A tyrosine standing on one of the target's helices gives this site its character: it offers an aromatic face and a hydroxyl group, with nonpolar residues on one side and charged ones on the other. The target is the addiction module toxin RelE from a Microgenomates group bacterium. RelE toxins are best known for cutting messenger RNA on the ribosome. The binder is a nanobody, a single antibody domain that usually grips its target with three loops, CDR1, CDR2 and CDR3. Everything here was computed, structures and outcomes alike, and nothing was measured.

Target sequence: MYEIILSPLAVKRYKRIGTKEQPKADRKIESLSNNPFIGKALSGEYKGRFSLRAWPLRIIYTIDREAQTVTIITINYRGSVYKN

Starting nanobody: QVQLQESGGGLVQAGGSLRLSCATSTHISDFHTVAWFRQAPGKEREFVAVLRIITGRTDYANSVKNRFTISRDNAKNTVYLQMNSLKPEDTAVYYCAAASVPVFTRDPEYFDNWGQGTQVTVSS

The predicted pose of the binder on its target:
């Protein structure tokens, strides 16, 4: 089982998430404790990071297998897909 | 303001039991994670047990595993630490701590709400 910690940026962003979206983020972050590899591995300049979707949010995190720790780097709203 | 208040400490003979309580001033579901830490004189604060509120998942320090049980009662907004088979080495001030962000960790730095502590003394 992996420990889960949040970077200072992730803490700041989490506190700005709307009350409807926080429970979804919570459930997705919790799932990383059992299997941190459920997110998509990123490539290029973001190599070593993972992305997990929690619509309308995107969670960026790293995995330290030796320390058995997941670090949530940031949580962002994805862009709106709705058109007028 | 969130407040945490420990109770249930005291003096007990080795081999005995105590149950610590951590009452919260708000709904227990407002926290993501609650933990117990302890600090003996002259030592650093050490991890004892942690509970993930939404799932009930737990983790324990090796020194207390199979002797201590963390649990909760949502109706009473209270987290418990049942301590069995107590040893003189368990003597410490016990602190309840809670996190308002979704961490699950043994590291005290990630807990942003702390109680004042309750003394547990185990005599030989």
């Amino acid at each position: 089982m992996y420990e889960i910690i949040l970077s200072p940026l992730a803490v700041k962003r989490y506190k700005r998430i709307g009350t409807k979206e926080q429970p979804k983020a919570d459930r997705k972050i919790e799932s990383l404790s059992n299997n941190p590899f459920i997110g998509k591995a990123l490539s290029g300049e973001y190599k070593g990071r993972f992305s997990l979707r929690a619509w309308p949010l995107r969670i960026i995190y790293t995995i330290d297998r030796e320390a058995q720790t997941v670090t949530i780097i940031t949580i962002n709203y994805r862009g709106s897909v709705y058109k007028n | 303001q969130v407040q945490l208040q420990e109770s249930g400490g005291g003096l007990v003979q080795a081999g005995g039991s105590l149950r610590l309580s951590c009452a919260t001033s708000t709904h227990i579901s407002d926290f993501h994670t609650v933990a117990w830490f302890r600090q003996a004189p002259g030592k650093e604060r050490e991890f004892v047990a942690v509970l993930r509120i939404i799932t009930g998942r737990t983790d324990y320090a090796n020194s207390v595993k199979n002797r201590f049980t963390i649990s909760r009662d949502n109706a009473k907004n209270t987290v418990y630490l049942q301590m069995n088979s107590l040893k003189p080495e368990d003597t410490a001030v016990y602190y309840c701590a809670a996190a308002s962000v979704p961490v699950f960790t043994r590291d005290p730095e990630y807990f942003d709400n702390w109680g004042q502590g309750t003394q547990v003394t185990v005599s030989s």

Residues are numbered sequentially along each chain as shown, not by an antibody scheme. In the target, the tyrosine is Tyr14. Near it lay a short strand, Glu3 to Leu6, and a helix carrying Gln22, Asp26, Ile29 and Glu30.

In the starting model, CDR3 covered the strand. Val101 and Pro102 packed around Leu6 and Tyr14, Val103 and Tyr110 packed on Ile5, and Thr105 hydrogen-bonded to Glu3 while also touching Ile5. The backbone of Phe104 paired with the backbone of Ile4. CDR1 supplied His32, hydrogen-bonded to Tyr14. CDR2 supplied Arg52 and Arg57, both in salt bridges with Glu30. This nanobody was the first baseline, and each candidate below was compared with the baseline of its moment.

The first candidate carried Y110L, in CDR3. It was expected to be a much weaker binder, so the baseline stayed. Tyr110 had packed on the target's Ile5, and Leu110 still did, but neighboring Thr105 lost its own contact with Ile5. The likely reason is that leucine, though nonpolar, lacks the broad aromatic ring that tyrosine laid against this isoleucine.

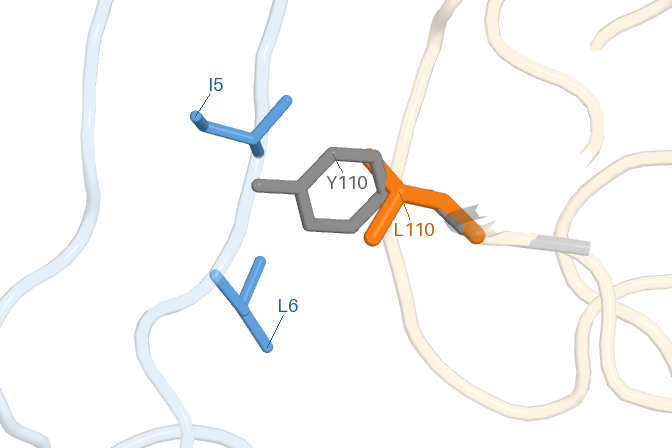
Close-up of Y110L near target residues Ile5 and Leu6, with the old side chain in gray, the new one in orange and the target in blue. Throughout, dashed lines are the polar contacts of just the one model drawn; a bond that most other predictions lack is treated as absent in the text.

Next came T33A, in CDR1. It was less likely to bind, by the model, and was not kept. Neither Thr33 nor Ala33 had a steady contact with the target, yet the whole pose shifted. The binder's Ile54 gained contacts with Gln22, Pro23 and Asp26, while Thr55 came away from Glu30, Arg57 from Met1 and Val101 from Tyr14. Any effect of losing the threonine hydroxyl was therefore probably indirect, and the contacts do not show how it arose.

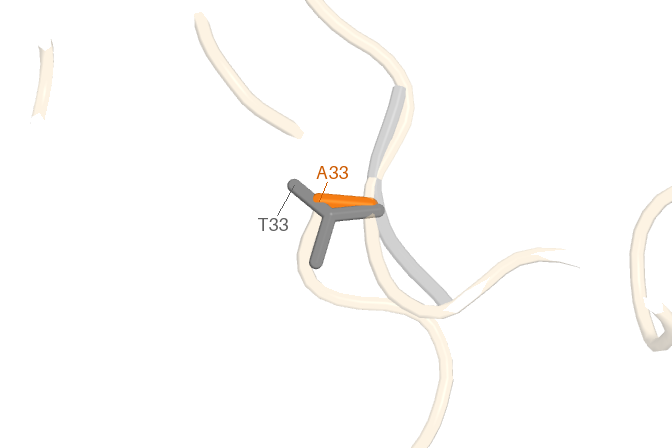
Close-up of T33A, with the old binder laid onto the new pose; no target residue is close enough to be drawn.

The third candidate tested T105H, in CDR3. Computed binding went down sharply, and the baseline was unchanged. His105 kept the hydrogen bond to Glu3 and the packing on Ile5, and even added packing on Glu3. Elsewhere, Arg52 lost its packing on Glu30. Histidine is bulkier than threonine, which may have suited this spot poorly, but the listed contacts do not account for so large a drop.

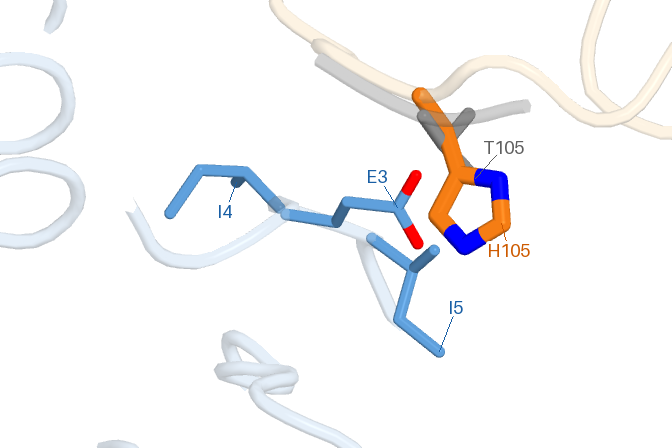
Close-up of T105H near target residues Glu3, Ile4 and Ile5.

P102K + F104L changed two CDR3 positions at once. The pair was predicted to be strongly harmful, and the baseline stood. Pro102 had packed on Leu6, Tyr14 and Ile29, and Phe104 had paired backbone to backbone with Ile4. The model could not settle on a reliable placement for the changed binder, so its new contacts cannot be read. A charged lysine among mostly nonpolar neighbors is a plausible problem, but the blame cannot be divided between the two substitutions.

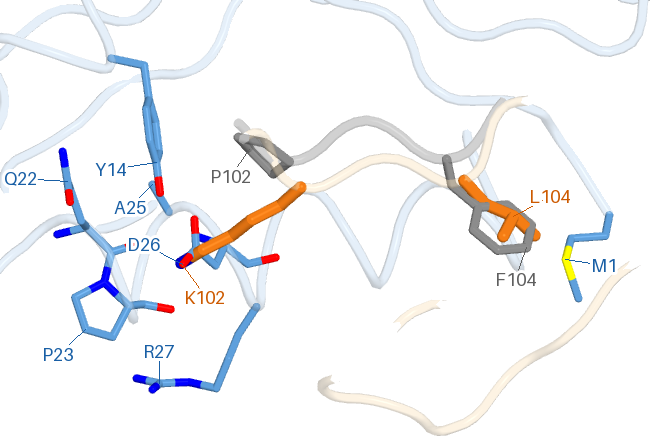
Close-up of P102K + F104L, laid onto the earlier design's pose, near target residues Met1, Tyr14, Gln22, Pro23, Ala25, Asp26 and Arg27.

P102K came back in a different pairing, P102K + T105H. This candidate, too, was predicted to bind far less well, and it was set aside. The baseline's Pro102 packing and Thr105 contacts with Glu3 and Ile5 were both at stake, and again no trustworthy pose emerged. T105H had already fared badly alone, so this result says little about the lysine by itself.

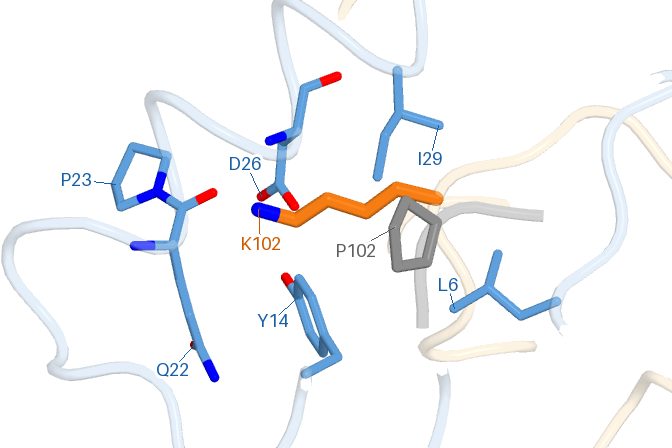
Close-up of P102K from the P102K + T105H candidate, laid onto the earlier design's pose, near target residues Leu6, Tyr14, Gln22, Pro23, Asp26 and Ile29.

T105P put a proline where the baseline had threonine. It was expected to be a much weaker binder, and Thr105 remained. The model gave no dependable position for the new residue. Proline has no hydroxyl, so its side chain could not replace threonine's hydrogen bond to Glu3, which may be part of the cost.

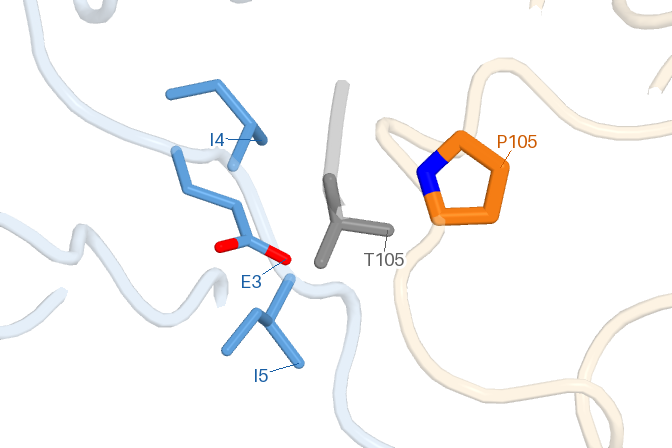
Close-up of T105P near target residues Glu3, Ile4 and Ile5.

With T105N, the same position received a small polar amide. Binding was predicted to be greatly diminished, and the baseline held. Asn105 packed on Glu3 but lost both the hydrogen bond to it and the contact with Ile5. The pose shifted as well: Phe104 gained packing on Ile4 and Leu6 but gave up its backbone pairing with Ile4, Val103 left Ile5, and Arg57 left Met1. Asparagine is polar like threonine but has no methyl group to offer Ile5, which may have contributed.

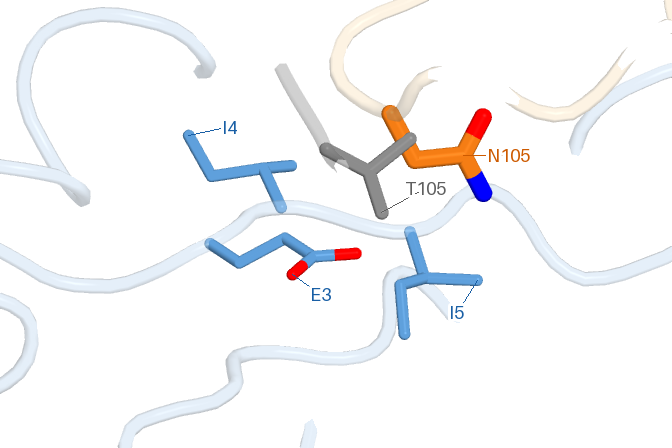
Close-up of T105N near target residues Glu3, Ile4 and Ile5.

R106N altered the next residue along CDR3. By the model it was much less likely to bind, and it was not adopted. Arg106 had made only a slight contact with Glu3, and Asn106 made no steady one. The larger change was a shifted pose, in which His32 lost its hydrogen bond to Tyr14 and Arg52 lost its salt bridge with Glu30, while Ile54 gained contacts with Gln22, Pro23 and Asp26. Removing a positive charge near the negative Glu3 is a reasonable partial explanation.

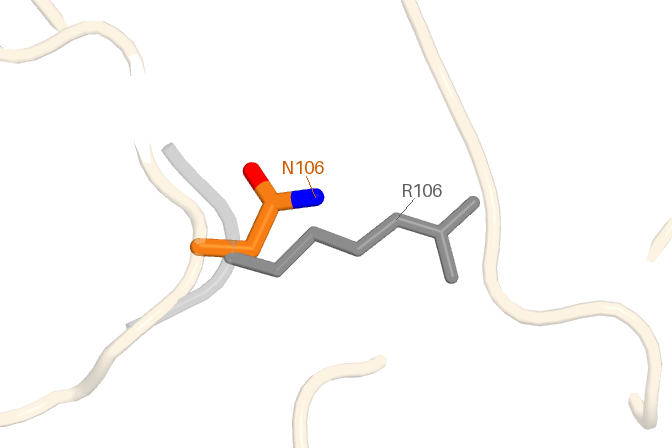
Close-up of R106N, with the old binder laid onto the new pose; no target residue is close enough to be drawn.

V103I was a conservative substitution in CDR3. It was predicted to boost binding, and it became the new baseline. Val103 had packed on the target's Ile5, and Ile103 did the same, although Pro102 lost its contact with Leu6. Isoleucine is slightly larger and just as nonpolar, so it probably offered Ile5 a fuller greasy surface.

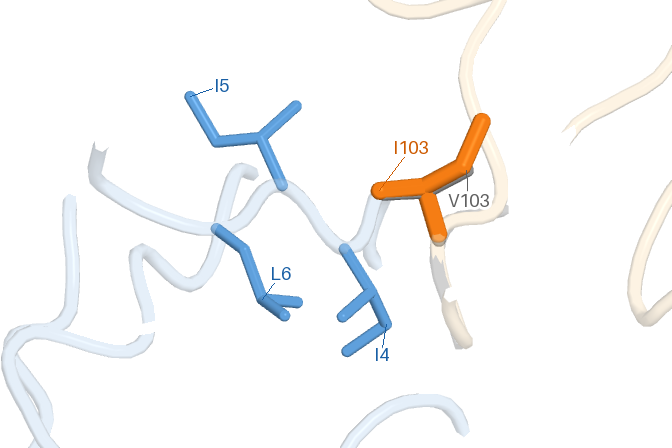
Close-up of V103I near target residues Ile4, Ile5 and Leu6.

On that baseline, H32R + I54T changed CDR1 and CDR2 together. The candidate was expected to be a stronger binder, and both substitutions were carried forward. His32 had hydrogen-bonded to Tyr14 and Asp26 and packed on Tyr14. Arg32 hydrogen-bonded to Tyr14 and Gln22 and formed a salt bridge with Asp26. Ile54 had no steady contact, and Thr54 only grazed Asp26. Arginine's positive charge suits Asp26, but the two substitutions were not tested apart, so the gain belongs to the pair.

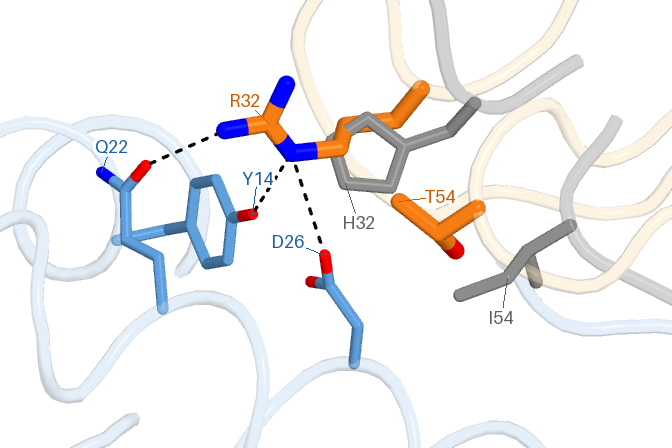
Close-up of H32R + I54T near target residues Tyr14, Gln22 and Asp26.

R32H + V101I restored the histidine and enlarged a CDR3 valine. Computed binding fell a long way, and the baseline kept Arg32 and Val101. His32 hydrogen-bonded to Tyr14 and Asp26 but no longer made arginine's salt bridge. Val101 had touched Leu6, Val11 and Tyr14, whereas Ile101 kept only Tyr14. Thr55 also lost a hydrogen bond to Glu30. Losing a charge pair and losing nonpolar contacts could each have hurt, and this candidate cannot separate them.

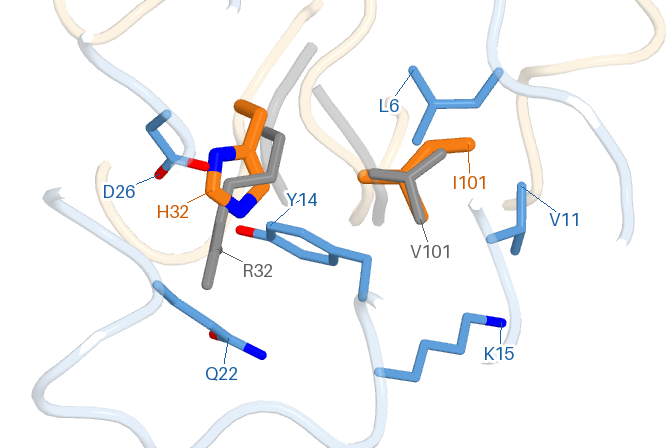
Close-up of R32H + V101I near target residues Leu6, Val11, Tyr14, Lys15, Gln22 and Asp26.

R52A + S100D removed a charge in CDR2 and added one in CDR3. The pair was predicted to be harmless, with binding about level, and the baseline was left as it was. Arg52 had packed on Glu30 and formed a salt bridge with it; Ala52 had no steady contact. Ser100 had only brushed Tyr14 and Lys15, while Asp100 formed a salt bridge with Lys15. One charge pair gone and another gained would fit a level result, though neither effect was isolated.

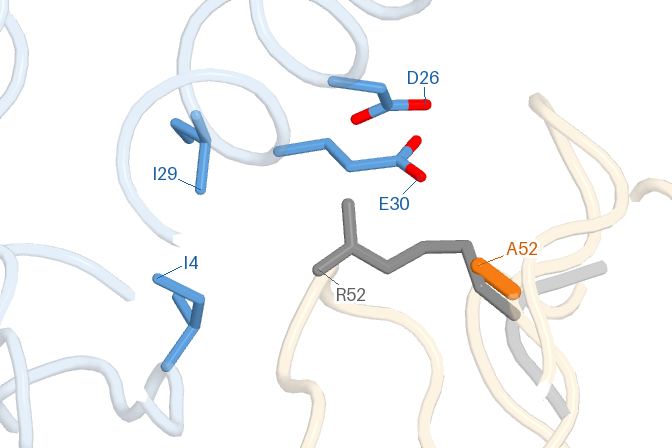
Close-up of R52A from the R52A + S100D candidate, near target residues Ile4, Asp26, Ile29 and Glu30.

R57I replaced a long charged side chain in CDR2 with a nonpolar one. By the model it was more likely to bind, and it became the baseline. Arg57 had packed on Met1 and Glu30 and hydrogen-bonded to Ser33 and Asn34; Ile57 kept only Met1. Around it, Arg52 exchanged its salt bridge with Glu30 for a hydrogen bond to Ser33, and Thr54 took over from Thr55 in hydrogen-bonding to Glu30. The gain came despite fewer polar contacts at position 57, perhaps because a nonpolar side chain is a better match for Met1.

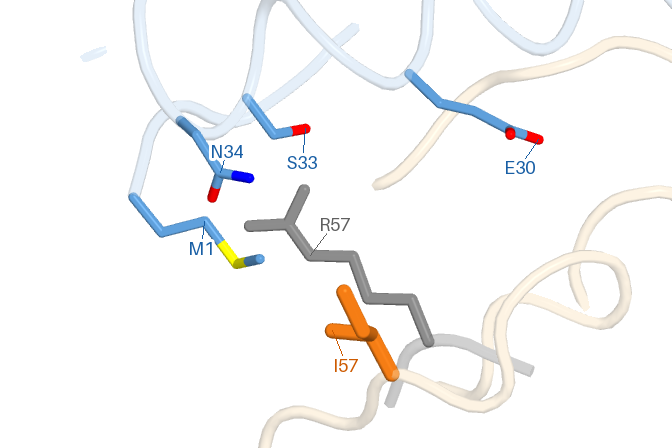
Close-up of R57I near target residues Met1, Glu30, Ser33 and Asn34.

F104Y added a hydroxyl to the CDR3 phenylalanine. It was predicted to be harmful, and Phe104 stayed. The backbone pairing with Ile4 survived, and the side chain of Arg52 gained a hydrogen bond to the backbone of Glu30. Against that, Thr54 lost its hydrogen bond to Glu30, Thr105 its packing on Glu3, and Arg106 its backbone hydrogen bond to Glu3. The added polar group may have been unwelcome here.

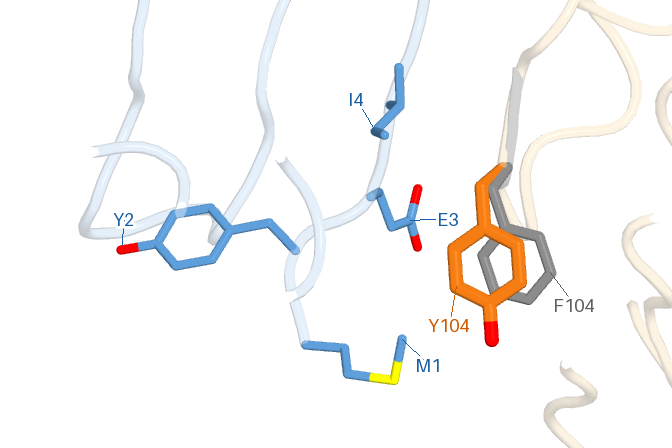
Close-up of F104Y near target residues Met1, Tyr2, Glu3 and Ile4.

F104L kept that position nonpolar but removed the ring. It was expected to be a weaker binder, and the baseline did not change. Leu104 preserved the backbone pairing with Ile4 and gained packing on Met1, while Thr55 regained its contacts with Glu30. Arg52 lost its hydrogen bond to Ser33, and Thr105 its packing on Glu3. Since the direct contacts looked no poorer, the missing aromatic ring is only a tentative explanation.

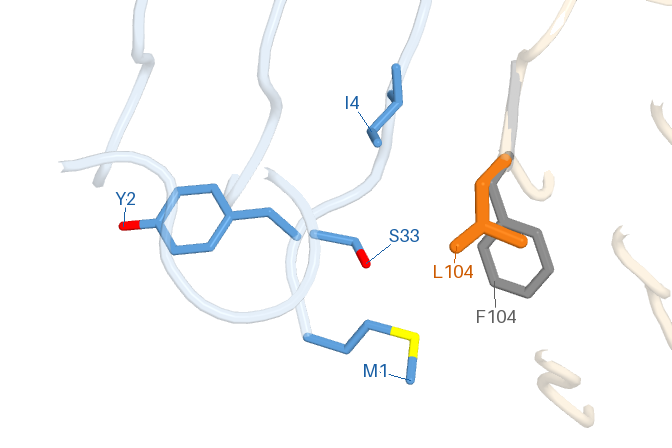
Close-up of F104L near target residues Met1, Tyr2, Ile4 and Ser33.

S100R + D112S changed two CDR3 residues at the edge of the contact. Binding was predicted to be strongly diminished, and neither substitution was kept. Ser100 had lightly touched Tyr14 and Lys15, and Arg100 only brushed Tyr14. Asp112 had lightly touched Lys15, and Ser112 had no steady contact. Thr54 also lost its hydrogen bond to Glu30. Together the substitutions added a positive charge and removed a negative one near the positive Lys15, a likely mismatch, though their shares are unknown.

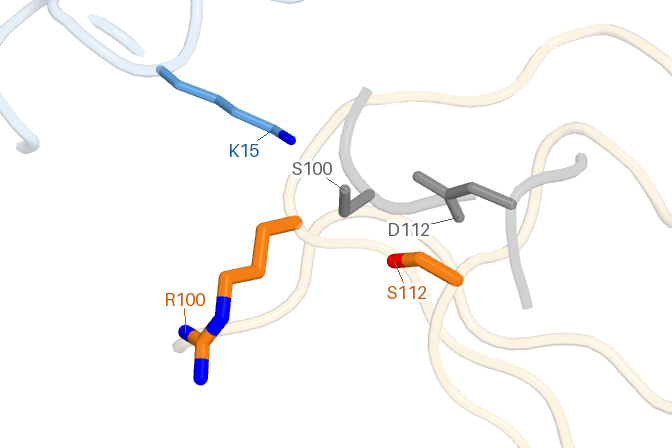
Close-up of S100R + D112S near target residue Lys15.

I57L swapped one nonpolar side chain for another of the same size. Computed binding was essentially unchanged, so Ile57 remained in the baseline. Leu57 packed on Met1 just as Ile57 had, and the only listed loss was Arg106's packing on Glu3. Met1 seems to accept either shape.

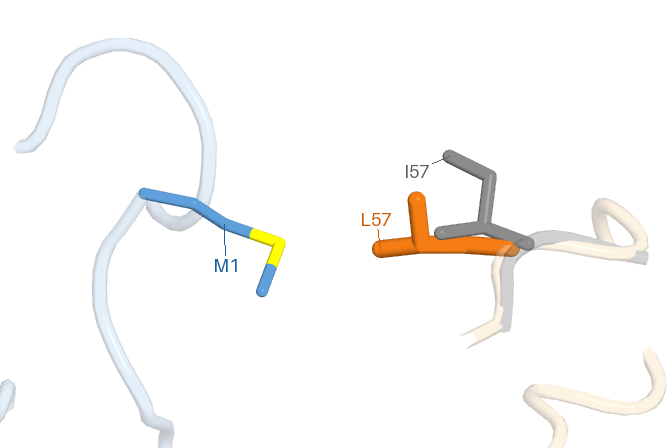
Close-up of I57L near target residue Met1.

The overall best design was therefore the baseline carrying V103I, H32R + I54T and R57I, predicted to be a far stronger binder than the starting nanobody.

Final nanobody: QVQLQESGGGLVQAGGSLRLSCATSTHISDFRTVAWFRQAPGKEREFVAVLRITTGITDYANSVKNRFTISRDNAKNTVYLQMNSLKPEDTAVYYCAAASVPIFTRDPEYFDNWGQGTQVTVSS

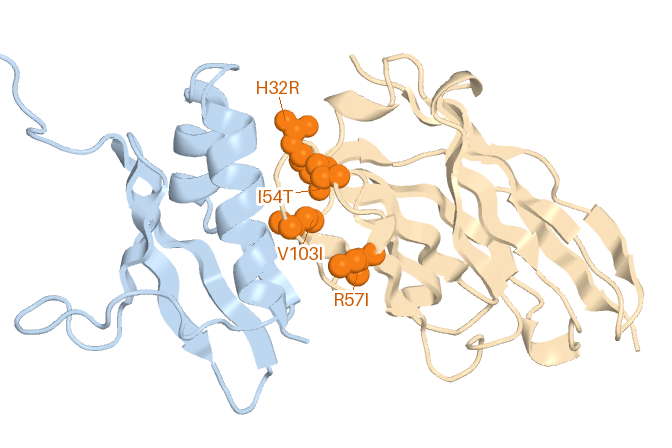
The whole final complex, with the target in pale blue, the binder in pale orange and the side chains that differ from the start as orange spheres.

Taken together, the predictions favor a binder that sets CDR3 against the target's strand. Ile5 wants nonpolar and aromatic partners: isoleucine at 103 was favored over valine, and tyrosine at 110 over leucine. Position 104 did best as phenylalanine, whose backbone pairs with Ile4. Position 105 favored threonine, small and able to hydrogen-bond to Glu3; histidine, asparagine and proline all fared much worse there. Arginine at 106 suits the negative Glu3, and asparagine was a poor substitute.

Around Tyr14, valine at 101 and proline at 102 are the safer choices, although their replacements were tried only alongside other substitutions. Arginine at 32 can pair with Asp26, but its benefit was never separated from that of threonine at 54. Position 57 needs a nonpolar side chain for Met1, and isoleucine and leucine served about equally. Arginine at 52 contacts Glu30 and Ser33, yet alanine was tolerated when aspartate at 100 reached Lys15. Threonine at 33 is worth keeping even though it makes no steady contact of its own. The predictions also caution against adding positive charge near Lys15, and probably against placing lysine at 102, though neither was tested alone.